# Mutating a minibinder against a mycobacterial WXG repeat protein

A tyrosine stands near the middle of the helical site on this target, a WXG repeat protein from Mycobacteriaceae, offering both an aromatic face and a hydroxyl group. The starting binder was a 67-residue minibinder with two helices joined by a loop.

Target: MPAGVIKLTNEEMLNIAQQGQSHCDSYSAQTRALVNVANEFATMHMRGAAGVAVLNKTTELQQTVDRMTQTSSEKYQGVGQFAQAGLNSTQEAQSRIMAIASA

Starting binder: MTDKEFIERILRILKSQDEDAKLFERLPDYHAKNFPPDEKEDFKKEEKKELKIMKEIRKEIKEFKKK

Backbone model:
Amino acid sequence: MPAGVIKLTNEEMLNIAQQGQSHCDSYSAQTRALVNVANEFATMHMRGAAGVAVLNKTTELQQTVDRMTQTSSEKYQGVGQFAQAGLNSTQEAQSRIMAIASA
Amino acid sequence: MTDKEFIERILRILKSQDEDAKLFERLPDYHAKNFPPDEKEDFKKEEKKELKIMKEIRKEIKEFKKK
Repeated sequence: MPAGVIKLTNEEMLNIAQQGQSHCDSYSAQTRALVNVANEFATMHMRGAAGVAVLNKTTELQQTVDRMTQTSSEKYQGVGQFAQAGLNSTQEAQSRIMAIASA
Repeated sequence: MTDKEFIERILRILKSQDEDAKLFERLPDYHAKNFPPDEKEDFKKEEKKELKIMKEIRKEIKEFKKK
């Protein structure tokens, strides 16, 4: 019986890598936006303990998100490079077959 | 920026981040080939820390609304 392992094509792996990179970019950008909003509020109008606490927590979140998105982006980049190499090898084989057929 | 505007902007961003956080929860499954078990476990620990911080931010916002 099959172990239930899902095999991914090179195209599927490339799509996963591209979607994952997009999510990393989005999460990093939105975390930065969160810090900017918290900072703007703390500096411009309301400086009470709650405003400072939100700024501190959003800064802590940014540090964690930066580590996670950097790690994930590197892994997705590797998956994408591996998938592209597989697609390139398939295209090279197809080109040799087409050249033989047209000779 | 008014208190209402601050709360609305923070909650909007946090709602959008919930979707990205759910996708990060599944990231190790997509990286199975390139993620050794110990690295996968370390990533899950960071993910738990991230979710805890997001809960703490929501708690701070909730208390801020009471003022």

All structures and binding effects here were computed, and none was measured. Each candidate was made from, and compared with, the best design so far, called the working design. Mutations always refer to the binder.

## 1. F24L/E46A

F24 lay against target C24, Y27, M68 and T69, while E46 formed a salt bridge with target R67 and touched M68. The variant's predicted grip was far looser than before.

L24 reached only target H23 and Y27, and A46 kept M68 without the salt bridge. Either the smaller side chain at 24 or the lost charge pair could have been responsible.

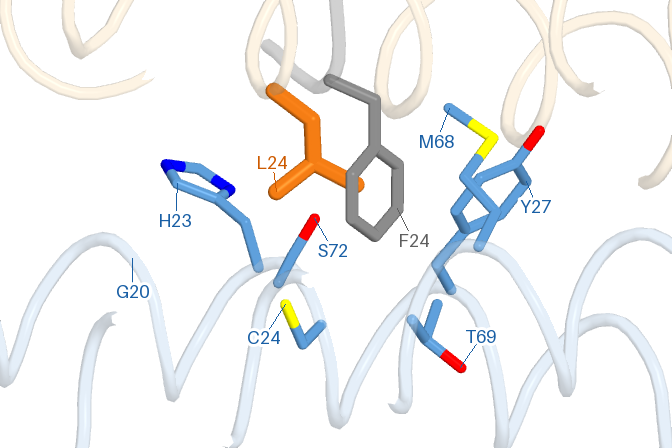
F24L near target C24, Y27, M68 and T69, with the old side chain gray, the new one orange and target residues blue. Throughout, dashed lines are the polar contacts of just the one model drawn; the text follows the consensus of the predictions, so the two can differ.

## 2. E47I/E56Q

On the second helix, E47 touched target M68, and E56 formed a salt bridge with target K57, close to the like-charged target E60. The takeaway was that predicted binding deteriorated.

I47 found no steady partner, and Q56 hydrogen-bonded to target K57. Removing the charge may have cost more attraction than it relieved repulsion, though the lost contact at 47 could also have mattered.

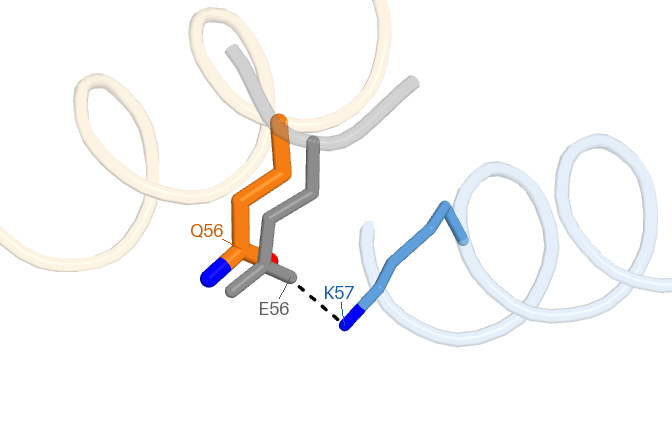
E56Q beside target K57.

## 3. I10W/D20L

On the first helix, I10 rested on target L34 and V37, and D20 on target Y27. Predicted binding fell far below that of the working design.

The complex could not be modelled reliably, leaving no new contacts to read. Tryptophan may have been too bulky, or leucine ill suited to the polar surroundings of position 20.

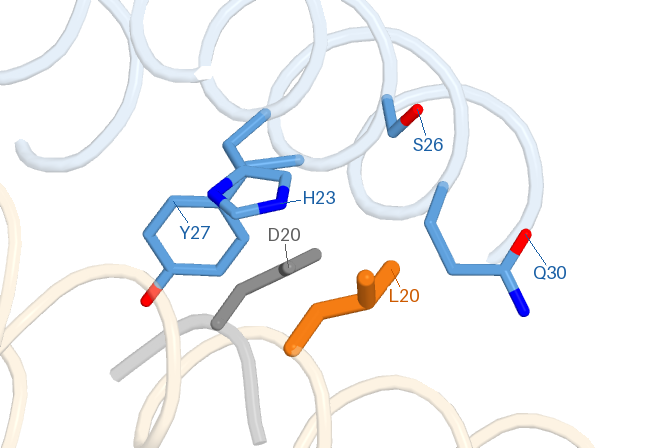
D20L among target H23, S26, Y27 and Q30.

## 4. Q17L/F43V/I53L

Q17 touched target Y27 and hydrogen-bonded to T31. F43 met target M68 and T71, and I53 met target E60 and L61. As I read the prediction, this was a large loss for binding.

No dependable placement emerged. Leucine cannot make the glutamine's side-chain hydrogen bond, and valine has less reach than phenylalanine, but no mutation could be singled out.

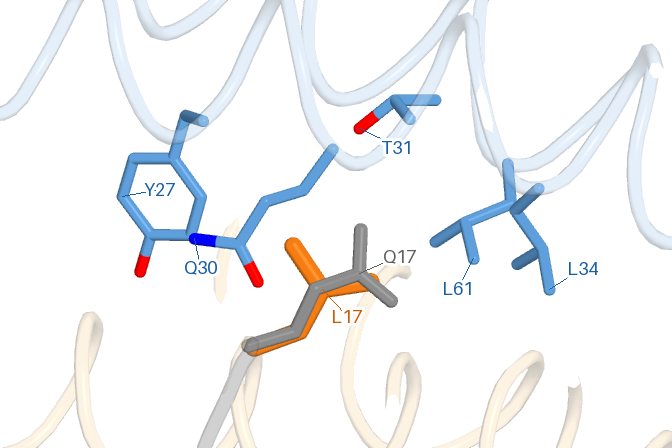
Q17L near target Y27, Q30, T31 and L34.

## 5. Y30Q/I57T/E60D

Y30 touched target I16, I57 sat against target K57, T58 and L61, and binder E60 met target A53. Introduced together, the mutations were a major setback for modelled binding.

The binding arrangement was too uncertain to interpret. Each replacement reduced nonpolar surface, which plausibly weakened packing at both ends of the site.

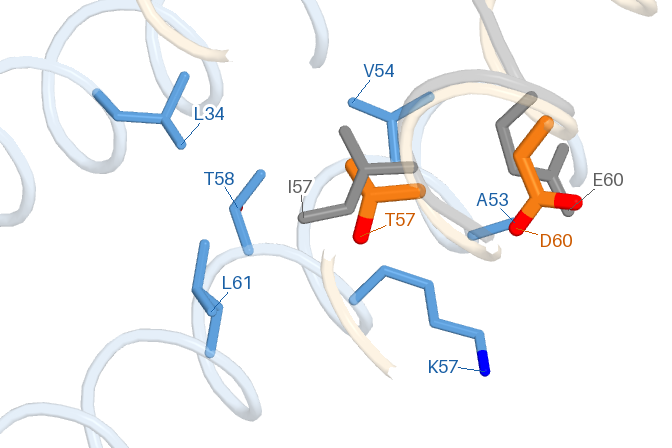
I57T/E60D near target A53, K57, T58 and L61.

## 6. F6Y/D20Y/E56L

F6 contacted target V37, F41 and V54, D20 lay on target Y27, and E56 paired with target K57. My note was that the set seemed to hurt predicted binding badly.

The model offered no trustworthy complex. Possible causes included a hydroxyl pushed into a greasy patch, excess bulk at 20 and the missing salt bridge.

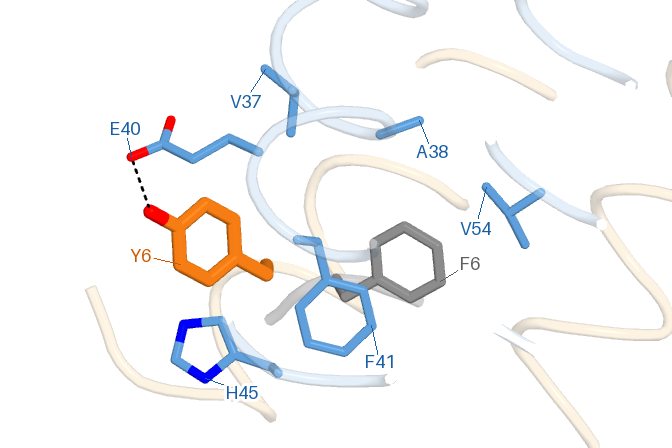
F6Y near target V37, F41 and V54.

## 7. N34F/E50A

In the loop, N34 made a backbone hydrogen bond to target K75. E50 hydrogen-bonded to target Y27 and touched M68. This variant's predicted grip was tighter, and it became the working design.

F34 kept the backbone bond and added contact with target V79, while A50 only grazed target Y27, L61, T64 and M68. Binder H31 gained a hydrogen bond to target Y76. The ring probably covered exposed nonpolar surface, and alanine may have avoided burying a charge, but their contributions were not separated.

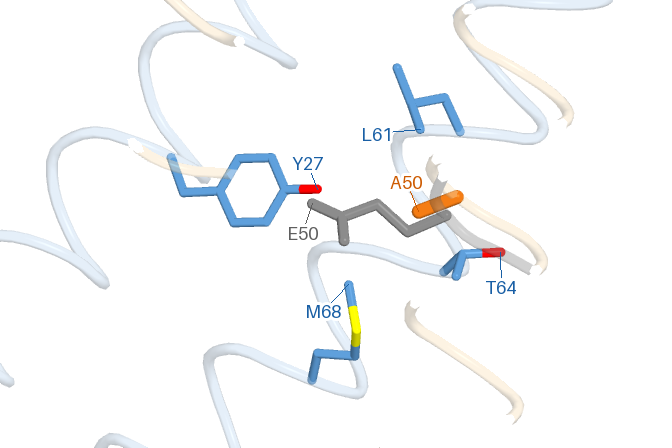
E50A facing target Y27, L61, T64 and M68.

## 8. F6A/E56A

F6 still covered target V37, F41 and V54, and E56 still paired with target K57. The takeaway was a decline in predicted binding.

A6 retained only target F41, and A56 had no lasting contact. Binder R9 also lost its salt bridge to target E40. Reduced packing and lost charge pairs were both plausible causes.

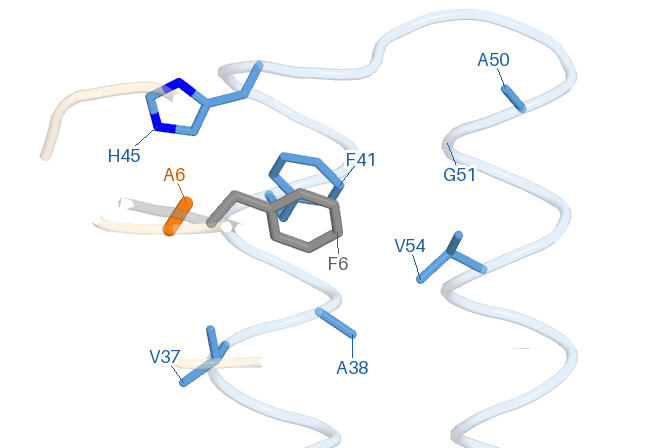
F6A near target V37, F41 and V54.

## 9. L14I/E39K/K49R

L14 touched target L34, E39 formed a salt bridge with target K75, and K49 sat near the like-charged target R67. Computed binding deteriorated sharply against the working design.

No reliable complex was obtained. Lysine at 39 would be expected to repel its former partner, and arginine preserved the like charge at 49, although the cause remained unproven.

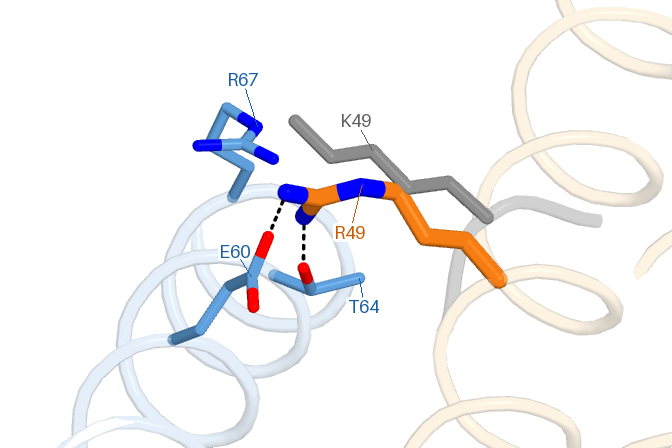
K49R near target E60, T64 and R67.

## 10. S16E/I57W

S16 hydrogen-bonded to target Q30, and I57 lay against target K57 and T58. The way I saw it, the pair was a heavy predicted loss for binding.

The binder could not be placed with confidence. Together with the threonine in candidate 5, this suggested that position 57 needs a mid-sized hydrophobic residue, though neither was tested alone.

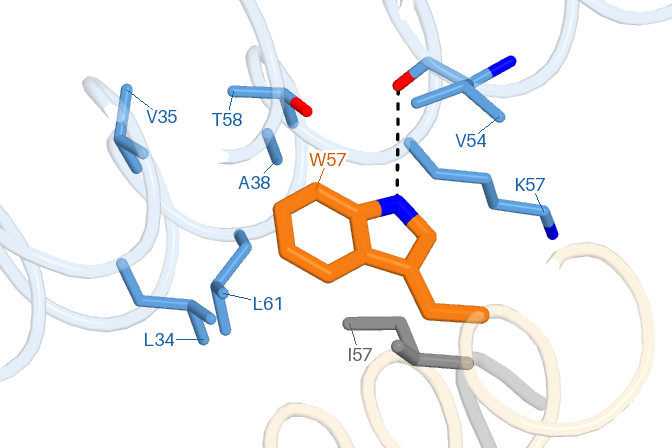
I57W near target L34, V54, K57, T58 and L61.

## 11. S16D/P36Y/A50Q

S16 bonded to target Q30, P36 brushed target K75, and A50 lightly faced the patch around target Y27. In this binder, the set was a neutral change for predicted binding and was not kept.

D16 only skimmed target Q30, and Y36 had no steady partner. Q50 hydrogen-bonded to target Y27 and T64 and met L61, V65 and M68. Position 50 apparently had room for a larger uncharged residue, but the added contacts brought no net gain.

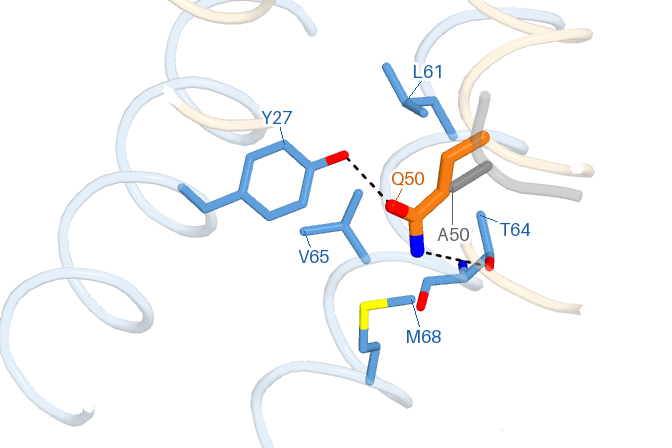
A50Q among target Y27, L61, T64, V65 and M68.

## 12. F6K/I10M

F6 and I10 together covered target L34, V37, F41 and V54. My comment was that the pair seemed to hurt modelled binding.

K6 touched only target V37, while M10 kept its predecessor's partners and added target A38 and F41. Binder M1 lost its contacts nearby. Methionine's reach perhaps failed to offset placing a charge beside a hydrophobic patch.

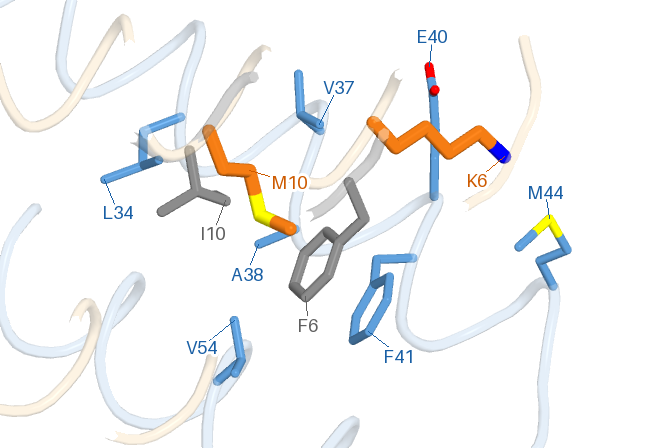
F6K/I10M near target L34, V37, A38 and F41.

## 13. F6V/R9N

Beside the contacts of F6 with target V37, F41 and V54, R9 touched V37 and formed a salt bridge with target E40. The predicted grip was about as tight as before, so the working design stayed.

V6 met target E40, F41 and M44, and N9 kept V37. Binder I7 and I10 now reached target F41. This repacking may have compensated for the lost ring, and the salt bridge appeared dispensable here.

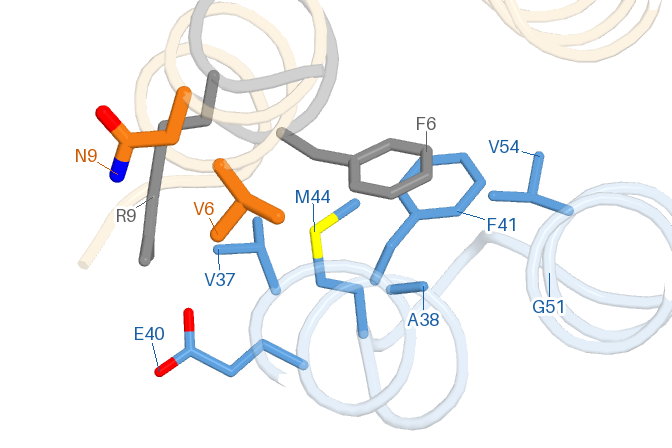
F6V/R9N near target V37, E40, F41 and M44.

## 14. A21S/E39Q/E56Q

A21 grazed target Y27, while E39 and E56 formed salt bridges with target K75 and K57, respectively. The takeaway was weaker predicted binding.

S21 settled against target Y27, and each glutamine hydrogen-bonded to the corresponding lysine. Neutral bonds were probably poor substitutes for charge pairs. Every candidate that removed E56 had fared worse, though always alongside other mutations.

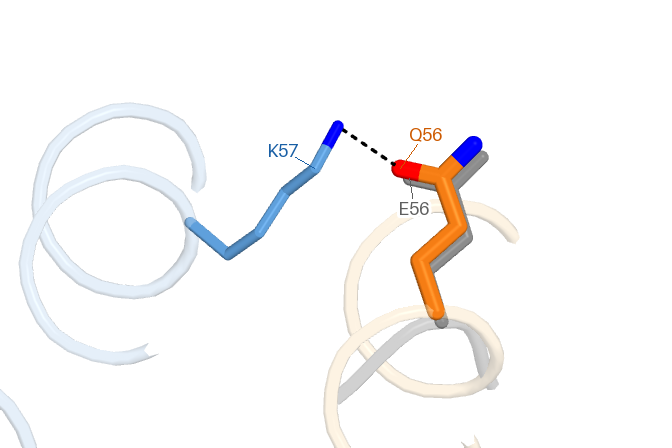
E56Q next to target K57.

## 15. D20N/E47R/A50P

D20 hydrogen-bonded to target S26 and touched Y27, E47 met target M68, and A50 made only glancing contacts. Predicted binding held roughly steady, and the set was not adopted.

N20 kept target Y27 without the S26 bond, R47 brushed target M68, and P50 nestled against target Y27, T64, V65 and M68. Proline usually strains a helix, so added packing may have offset that cost. Asparagine's tolerance suggested that small size and polarity mattered more than charge at 20.

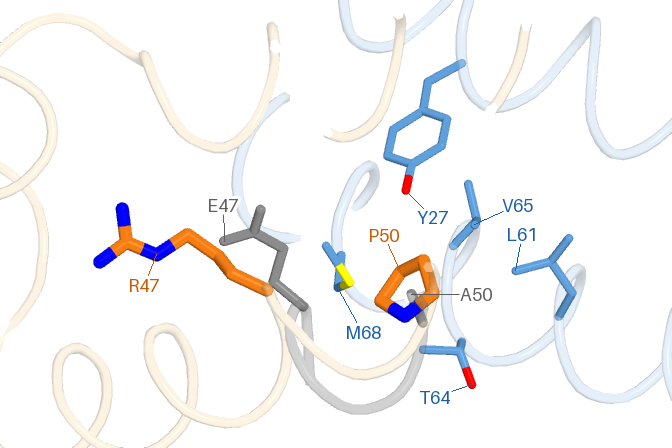
E47R/A50P near target Y27, T64, V65 and M68.

## 16. D3A/F24Y/K33Y

D3 touched target F41, F24 lay against target H23, C24, Y27 and T69, and K33 had no steady partner. I read the prediction as a gain for binding, and this became the working design.

A3 kept target F41, and Y33 reached target L8. Y24 lay among target Y27, M68, T69 and S72, hydrogen-bonding to S72 and the M68 backbone. Unlike leucine, tyrosine preserved the ring while engaging nearby polar groups. That plausibly helped, but so might the new loop contact or the charge removed beside F41.

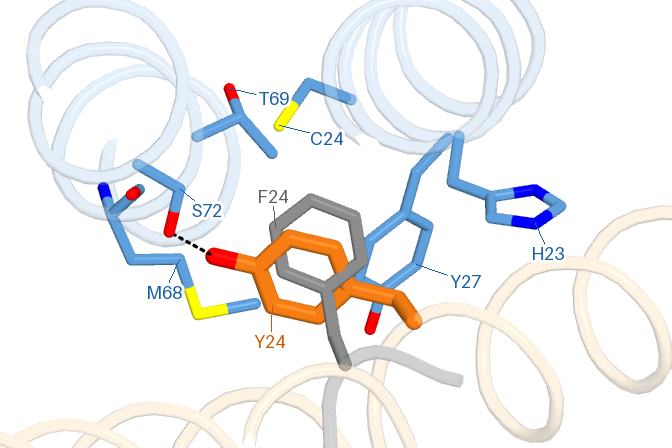
F24Y among target Y27, M68, T69 and S72.

## 17. L14F/L23A/H31Y

L14 touched target L34, and L23 met target H23. H31 contacted target I16, Q19 and Y76, hydrogen-bonding to the last. These mutations were a severe setback for predicted binding.

F14 and A23 kept their partners, but Y31 moved to target S72 and K75, bonding to S72. Binder Y24 lost its bond to the target M68 backbone. Disruption of this polar network may have contributed, though the contacts did not fully explain so large a drop.

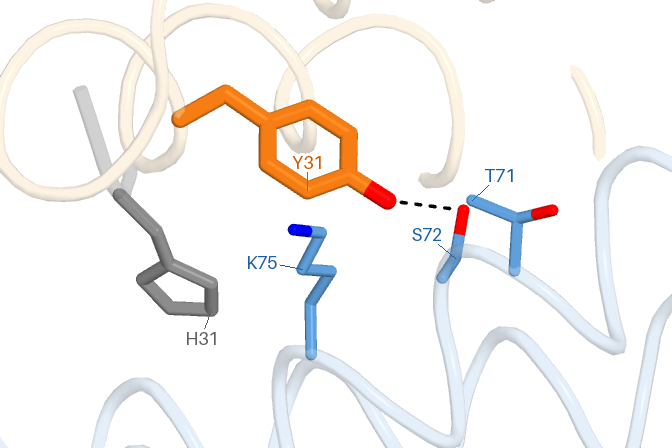
H31Y near target T71, S72 and K75, with the old binder overlaid on the new pose.

## The final design and what the target wants

Candidate 16 was the best overall, carrying D3A/F24Y/K33Y/N34F/E50A. It had a confidently modelled interface and was predicted to bind far better than the start.

Final binder: MTAKEFIERILRILKSQDEDAKLYERLPDYHAYFFPPDEKEDFKKEEKKALKIMKEIRKEIKEFKKK

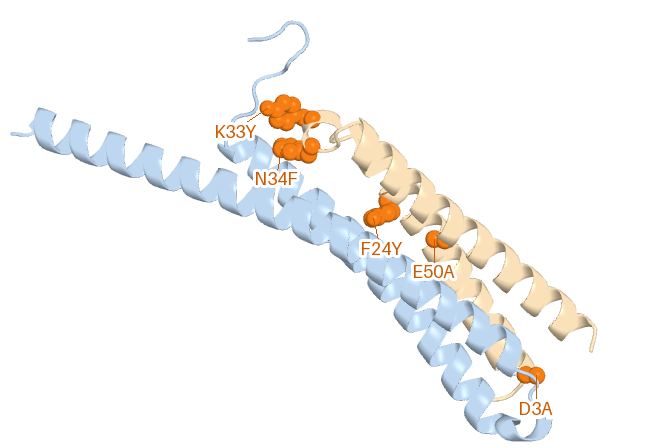
The final complex, with the target pale blue, the binder pale orange and side chains that differ from the start as orange spheres.

Since mutations came in groups, these preferences are inferences. The predictions favor an aromatic residue at binder position 24, best of all tyrosine, beside target Y27, M68 and S72. In the loop, they favor Y33 and F34 over the nonpolar patch of target L8, M13, I16 and V79, with H31 bonded to target Y76.

Along the helices, they favor hydrophobic side chains of fitting size: phenylalanine or valine at 6 near target F41, and isoleucine at 10 and 57 against target L34/V37 and T58/L61. Polar support comes from Q17 at target T31, a small polar residue at 20, and glutamates at 39, 46 and 56 facing target K75, R67 and K57. Position 50 accepted varied uncharged residues.

The predictions argue against tryptophan at 10 or 57, alanine or lysine at 6, leucine at 24, tyrosine at 31, bulky hydrophobic residues at 20, and neutralizing or reversing the glutamates that pair with the target's positive charges.